# Designing a minibinder against a flavodoxin-like protein

The binder covers a surface made mostly of loops and rich in aromatic side chains, on a flavodoxin-like domain-containing protein from Fervidobacterium thailandense. All structures and binding effects here are computed estimates, not laboratory measurements.

Target sequence: MRCIVVYVSKHLGNTKKVAEAIADVLKCECKEISNIRADELLGYDLIFIGSGIYAWDFDKRVRSVISRISTGNGKKVALFSTSADPNGIKYHRRIREFLKLKGFEILGEYNSPGEFSFWFFKRFILNKGMPDLSDLKRARDFATSVLNKAEQGKHSP

Starting binder, a helical design of 90 residues: MSKEEFIKEVAEHVDKIAAKVDNNKDMLKEVLKLLIKVFEKYFDKNNELVKALIKLLKKIEKEVDNYDFDELANKLMLIQEYADRILESQ

This is the structural model for those sequences.
Amino acid sequence: MRCIVVYVSKHLGNTKKVAEAIADVLKCECKEISNIRADELLGYDLIFIGSGIYAWDFDKRVRSVISRISTGNGKKVALFSTSADPNGIKYHRRIREFLKLKGFEILGEYNSPGEFSFWFFKRFILNKGMPDLSDLKRARDFATSVLNKAEQGKHSP
Amino acid sequence: MSKEEFIKEVAEHVDKIAAKVDNNKDMLKEVLKLLIKVFEKYFDKNNELVKALIKLLKKIEKEVDNYDFDELANKLMLIQEYADRILESQ
């Protein structure tokens, strides 16, 4: 099974930390999304797609790359994010629906809190020090769970 | 004016406010007033995003004493989203 982790991460590297934890436990490639073409993604059996939450959604570059794929043809994906909001899974709705429309099979979703501050009022810090070691452990457990699901789907009765 | 130049100018003024004001809510109110002034100074007040941001800033300044932590976080996120869109559209 050939896996890849692709992500979009800004300034603080919150999503990059999660992406690297996932890729490390799966022993697979980890690339920022601008460093991979849409057609290259189709060469993988399992794709982890990650982004910070910006304007209550995944970064638009994620949707842009997926839009260039005509069909996922049942290809297995998993979603992950980092967010200031501790209930960040709710911001996966639009990208989840788009991936389903494109014919991808979504095996799981994960969210971690991520440290965030405002450039005009830096004293107000959300999720200081996050993702922390506990958050990254949960990311690794998520990755293992998704891999197990993907491998079970390979076995026909 | 670049996004980086604008942010640097705001940061310099925020540092001056921080030197004079100890209370975080009072400091925030002065920062909100500052943001209104700098967006009015450097951007077209007839631009729809700029008008929306200024209206948002004025409403938040008037209501900030009533916000809990989660409400304040959400309002500051809205400010930053509008501000970033305006600064990136130059």

At the start, binder helices 1, 2 and 4 gather around the target loop that carries F116, F118, W119, F120, F121, R123, F124 and L126. Helix 4 also reaches target W56. Each candidate applies its edits to the baseline, the best design so far, and is compared with it.

## 1. Candidate V10E, I79A, A83K

The predicted binding outlook for V10E, I79A and A83K is strongly negative. In the baseline, binder V10 and A83 lie against target W119, and binder I79 against target F120. The variant has no reliable placement, so its contacts are unknown. Two charges beside an indole ring and a shortened hydrophobic side chain plausibly spoil the nonpolar fit.

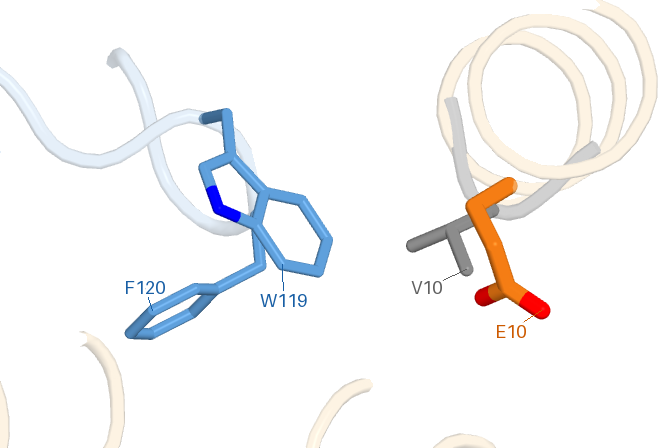
Binder edit V10E near target W119 and F120, with the variant laid onto the earlier pose; the old side chain is gray, the new one orange and target residues blue. These views use one predicted model apiece and draw its polar contacts as dashes; some don't hold up in repeat predictions, and the text doesn't count them.

## 2. Candidate L76A, E81L

Next to the baseline, the L76A, E81L variant is predicted to bind worse. Binder L76 sits among target F118, F120 and F124, whereas binder E81 only grazes target A55. The variant's position is uncertain. Removing the leucine that fills this aromatic cluster is the likelier cause, though the edits are not separated.

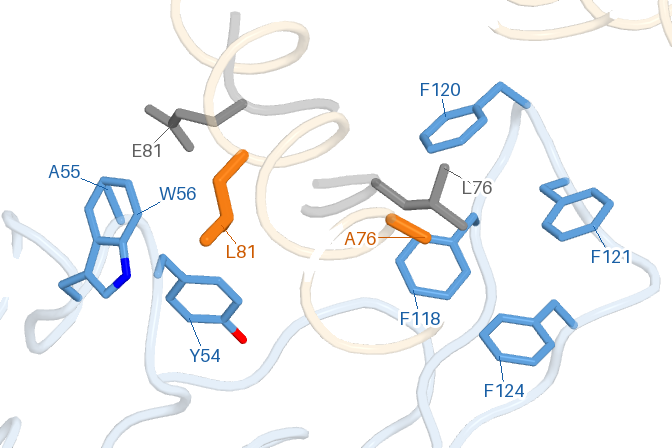
Binder edits L76A and E81L with target A55, W56, F118, F120 and F124.

## 3. Candidate A11Q, V14S, D70F

Together, A11Q, V14S and D70F greatly enhance predicted affinity. The old binder residues make little or no steady contact. Now binder Q11 and S14 hydrogen-bond to the backbone of target W119 and F120, respectively, and binder F70 rests on target A84, D85 and P86. Binder N74 also gains a hydrogen bond to the target W56 backbone, although binder L72 and A73 leave target F124.

Satisfying exposed backbone groups and replacing an acid near target D85 with a ring could both help. All three edits enter the baseline.

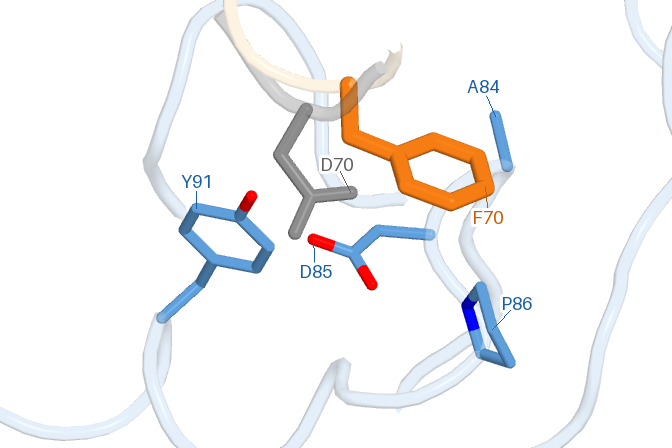
Binder edit D70F with target A84, D85, P86 and Y91, the old binder laid onto the new pose.

## 4. Candidate F70D, D84K

The computed effect of F70D with D84K is very unfavorable for binding. These edits remove the binder ring that covers target A84, D85 and P86, and the binder aspartate that hydrogen-bonds to target W119. No dependable pose emerges. Lysine cannot accept a hydrogen bond from an indole as aspartate can, so either loss may matter.

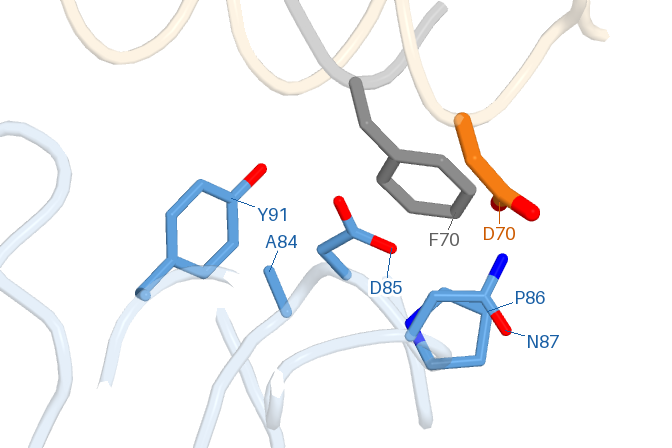
Binder edit F70D with target A84, D85, P86, N87 and Y91.

## 5. Candidate F70D, M77E

Relative to the baseline, F70D and M77E make the predicted interaction much weaker. Binder D70 brings its negative charge close to target D85. Binder M77 touches target Y54, F116 and F118; E77 keeps only F116 and forms a salt bridge with target K10. The binder shifts, and its Q11 and S14 lose their hydrogen bonds to the target backbone. The salt bridge apparently cannot make up for the repulsion and lost contacts.

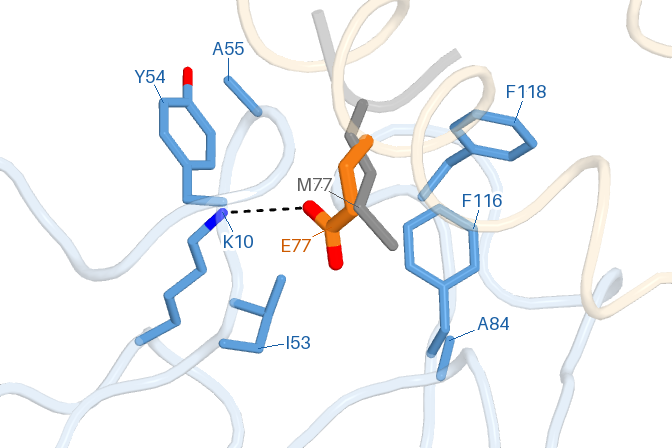
Binder edit M77E with target K10, Y54, F116 and F118.

## 6. Candidate E71R, M77E

For E71R with M77E, the predicted binding outlook is negative. Binder E71 only brushes target W56, and R71 finds no steady partner. Binder E77 again keeps target F116 but gives up Y54 and F118, while binder N74 loses its bond to the target W56 backbone. Since F70 is intact here, the result suggests that a carboxylate is itself a poor replacement for methionine among these rings.

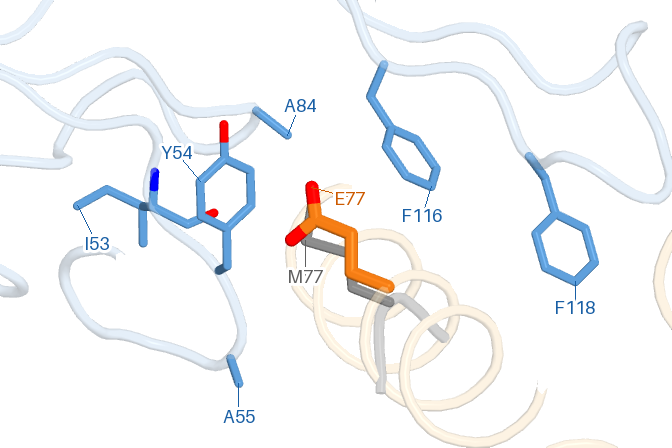
Binder edit M77E with target Y54, F116 and F118.

## 7. Candidate I7M, L87V

The I7M, L87V variant is expected to bind about as well as the baseline. Binder M7 takes over the isoleucine's contact with target W119, while the shorter V87 no longer reaches that ring. Binder V31 and L76 also lose touch with target F120. The rim around target W119 seems to tolerate modest hydrophobic exchanges. Neither edit is kept.

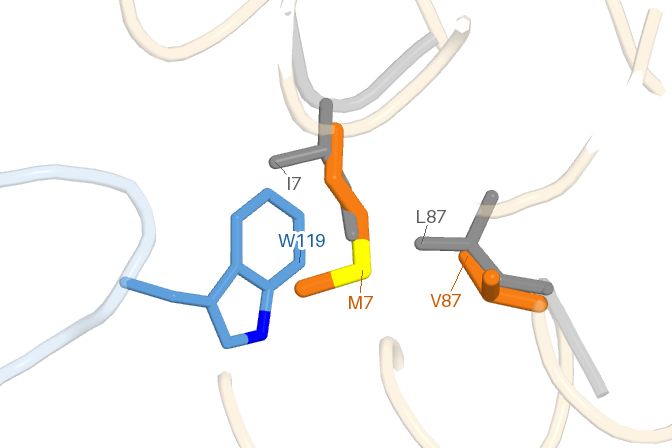
Binder edits I7M and L87V with target W119.

## 8. Candidate F69Q, N74F

The pair F69Q and N74F is roughly neutral for predicted affinity. Binder F69 lies on target F124 and L126, which Q69 hardly reaches. Binder N74 hydrogen-bonds to target Y91 and the W56 backbone; F74 trades these bonds for nonpolar contact with target I53, Y54, W56 and Y91. Each edit may be harmless, or a gain may cancel a loss. The baseline stays.

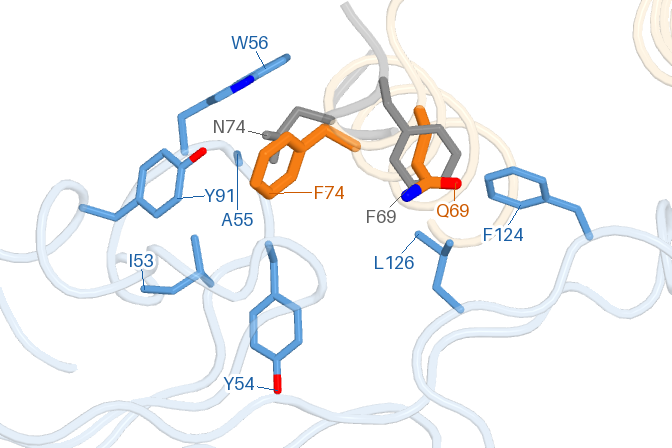
Binder edits N74F and F69Q with target I53, Y54, W56, Y91, F124 and L126.

## 9. Candidate V31Q, E71R, L76D

The modelled effect of V31Q, E71R and L76D on binding is very unfavorable. Binder Q31 keeps the valine's contact with target F120 but loses F121, and R71, like E71, only skims target W56. Binder D76 leaves target F120 and F124, meeting F116, F118 and the W119 backbone instead. Binder I7, V10 and Q11 lose their hold on target W119. Burying polar groups, especially a charge, among phenylalanines is probably costly.

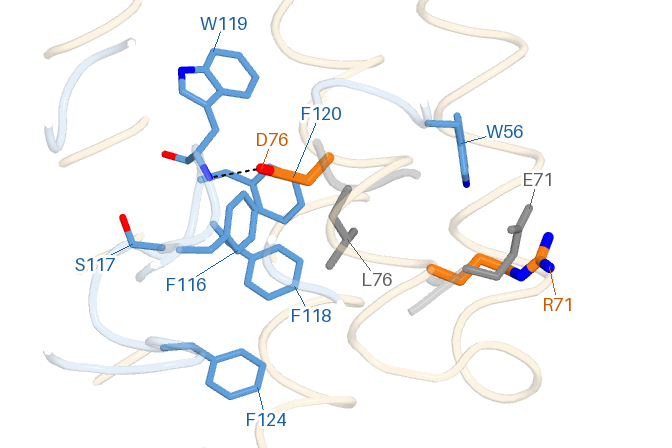
Binder edits L76D and E71R with target W56, F116, F118, W119, F120 and F124.

## 10. Candidate L35E, N74G

Compared with the baseline, L35E and N74G make the predicted interaction far weaker. Binder L35 supports target F120, and binder N74 engages target A55, W56 and Y91. The variant cannot be placed with confidence. Glutamate puts charge at a hydrophobic contact, while glycine offers neither hydrogen-bonding side chain nor ring and may loosen helix 4. Either could be responsible.

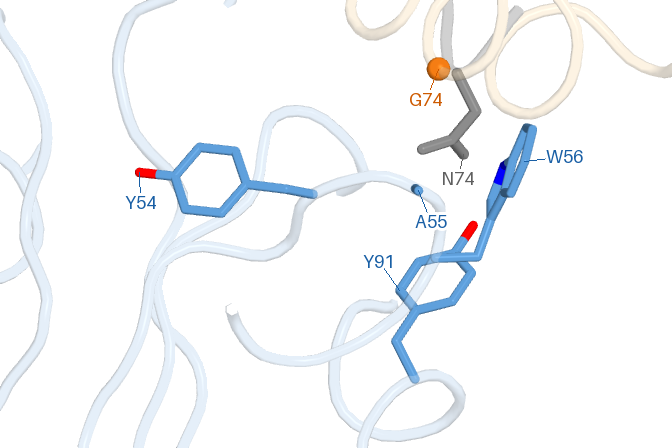
Binder edit N74G with target Y54, A55, W56 and Y91.

## 11. Candidate M77R, Q80D

M77R with Q80D has a strongly negative predicted binding outlook. Binder M77 nestles against target Y54, F116 and F118. Binder Q80 lies along target F118, W119 and F120 and hydrogen-bonds to the W119 backbone. The variant's pose is unresolved. Both edits bring charge into aromatic surroundings, and aspartate is probably too short to do the glutamine's job.

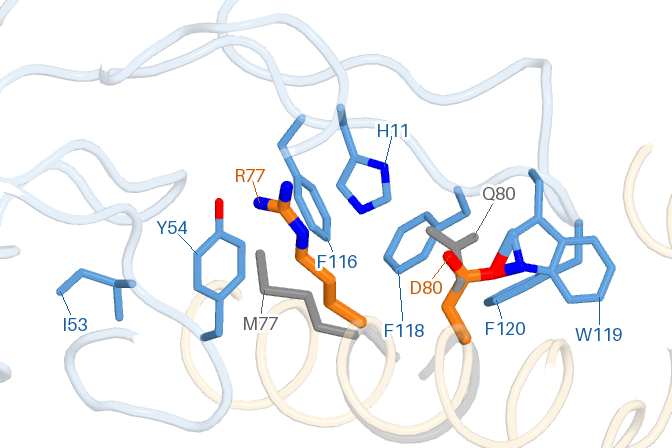
Binder edits M77R and Q80D with target Y54, F116, F118, W119 and F120.

## 12. Candidate N24L, I79V

Next to the baseline, the N24L, I79V variant is predicted to bind better. Binder N24 makes only glancing contact with target F121 and R123, whereas L24 settles against target F121 and F124. Binder V79 preserves the isoleucine's contact with target F120. The added hydrophobic cover from leucine is the more evident explanation, though it is not tested alone. Both edits join the baseline.

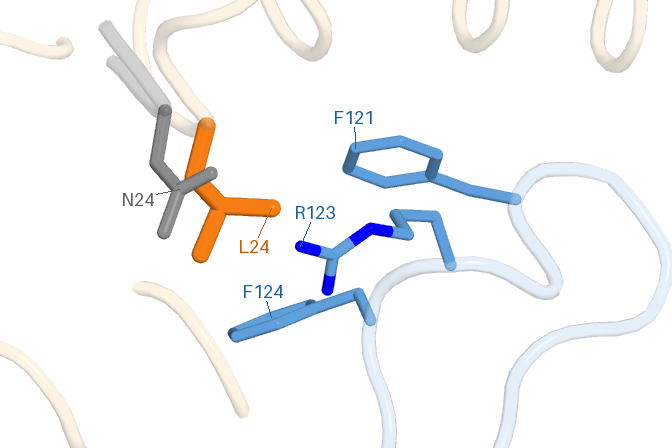
Binder edit N24L with target F121, R123 and F124.

## 13. Candidate N74I, Q80R

N74I and Q80R sharply reduce predicted affinity. In the baseline, binder N74 hydrogen-bonds to target W56 and Y91, and binder Q80 to the target W119 backbone. No trustworthy pose is found for the variant. Because position 74 accepts phenylalanine in candidate 8, suspicion falls more on the long, charged R80, although branched isoleucine may also fit poorly.

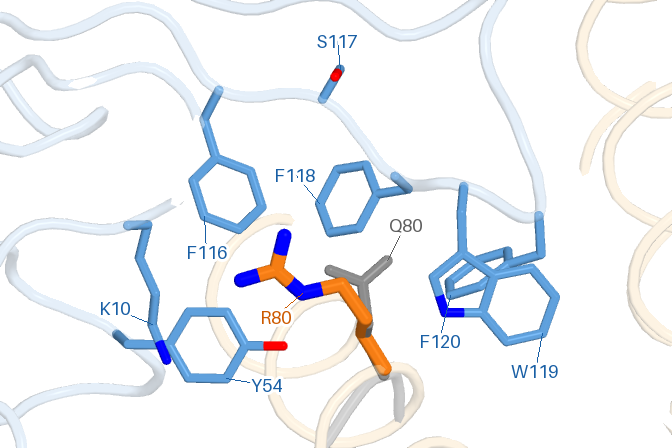
Binder edit Q80R with target F116, F118, W119 and F120, the variant laid onto the earlier pose.

## 14. Candidate M27E, L28A

The computed effect of M27E with L28A is unfavorable for binding. Both binder positions touch target F121 before and after, and E27 adds a salt bridge with target R123. Farther away, binder N74 loses its bond to the target W56 backbone, and binder M77 leaves target A55. Alanine may support the loop less well than leucine, but the local contacts do not clearly explain the decline.

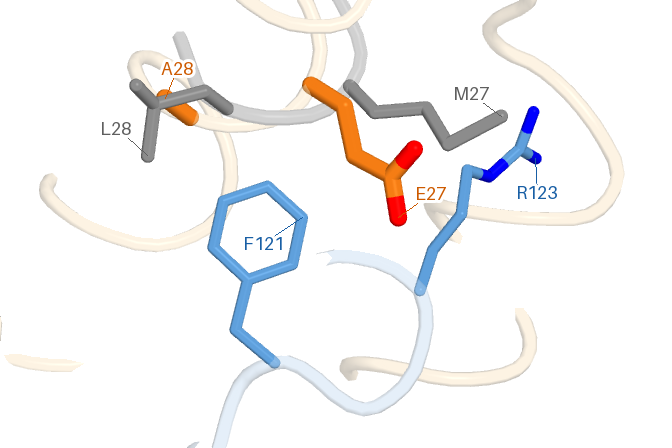
Binder edits M27E and L28A with target F121 and R123.

## 15. Candidate M27E, F69K

Relative to the baseline, M27E and F69K make the predicted interaction stronger. Binder E27 again touches target F121 and pairs with R123, this time with binder L28 in place. Binder K69 keeps the phenylalanine's contact with target F124, presumably through its aliphatic stem, but gives up L126.

The salt bridge plausibly helps, which would point to L28A as the liability in candidate 14, but K69 may contribute too. Both edits are carried forward.

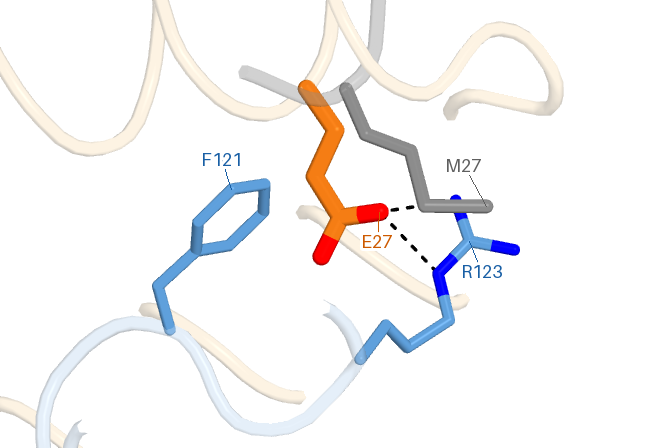
Binder edit M27E with target F121 and R123.

## 16. Candidate L28A, L76F

For L28A with L76F, the predicted binding outlook is about neutral. Binder A28 still touches target F121. Binder F76 keeps the leucine's contacts with target F118, F120 and F124 and extends to F121. The larger ring may make up for the smaller side chain at position 28, so this result does not show that L28A is harmless alone. Neither edit is adopted.

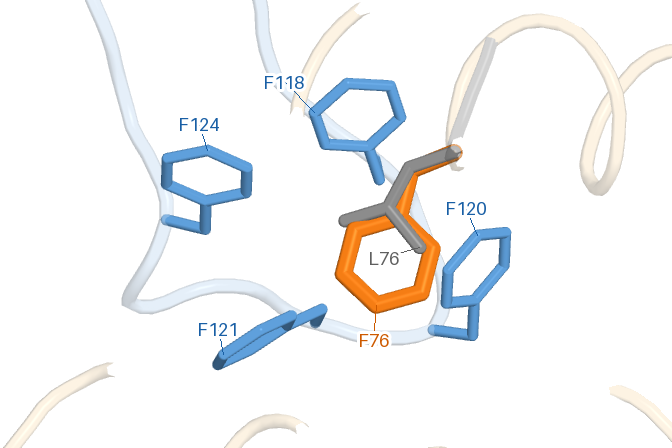
Binder edit L76F with target F118, F120, F121 and F124.

## 17. Candidate S14Y, L76Y

The S14Y, L76Y variant is expected to bind much worse than the baseline. Binder Y14 exchanges the serine's bond to the target F120 backbone for one to the K122 backbone, and spreads over target F120, F121 and K122. Binder Y76 keeps target F118 and F124 but loses F120. Binder I7, V10 and Q11 all let go of target W119. Bulk at position 14 may displace the loop, or the hydroxyl at 76 may be unwelcome in a nonpolar pocket.

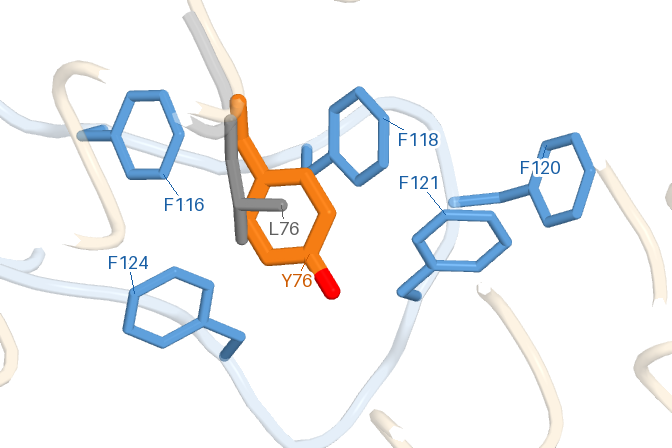
Binder edit L76Y with target F118, F120, F121 and F124.

## 18. Candidate V38I, L56S, K75R

V38I, L56S and K75R leave predicted affinity essentially unchanged. Binder positions 38 and 56 have no steady contact with the target before or after. Binder R75 lies against target W56 as the lysine does, consistent with an exchange of similar long, positive side chains. Binder F6 slips off target W119 at no evident cost. The baseline stays.

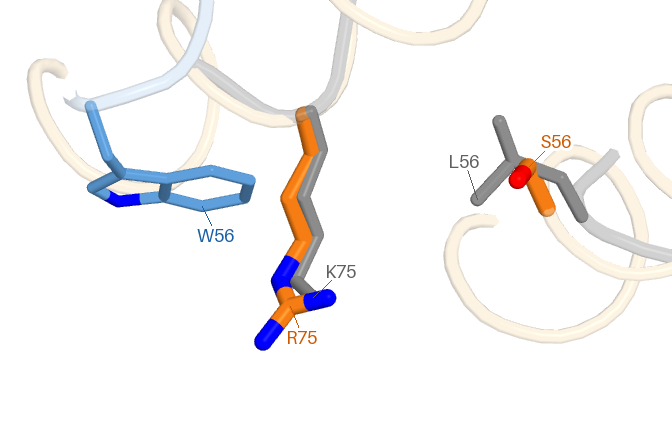
Binder edits K75R and L56S with target W56.

## The resulting design

The best design is candidate 15, which carries A11Q, V14S, N24L, M27E, F69K, D70F and I79V. It is predicted to bind far better than the starting binder, and its interface is modelled with confidence.

Final sequence: MSKEEFIKEVQEHSDKIAAKVDNLKDELKEVLKLLIKVFEKYFDKNNELVKALIKLLKKIEKEVDNYDKFELANKLMLVQEYADRILESQ

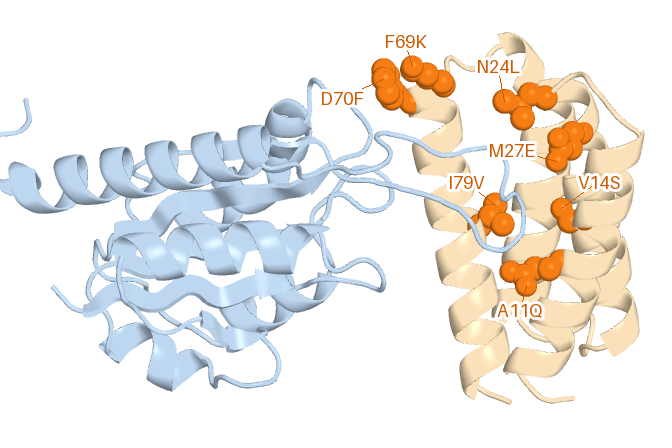
The whole final complex, with the target pale blue, the binder pale orange and side chains that differ from the start as orange spheres.

## What the target wants from a binder

Since edits come in groups, the role of each position is an inference. The predictions favor a hydrophobic cradle for the target's aromatic loop. Binder I7 and V10 meet target W119; binder V31, L35 and V79 meet F120; and binder L24 and L28 meet F121. Binder position 76 suits leucine, or phenylalanine when paired with A28, and position 77 suits methionine. A ring at binder position 70 covers target A84, D85 and P86.

The favored polar groups have specific partners. Binder Q11, S14 and Q80 bond to the loop's backbone, binder D84 to target W119, and binder E27 pairs with target R123. Binder N74 bonds to target W56 and Y91, though phenylalanine appears tolerable there. Binder positions 69, 75 and 87 allow some variation.

The predictions argue against charge at binder positions 10, 35, 76, 77 and 80, an acid at 70 or lysine at 84, alanine at 76, and tyrosines together at 14 and 76. A new salt bridge looks worthwhile only when the hydrophobic cradle and the backbone hydrogen bonds survive.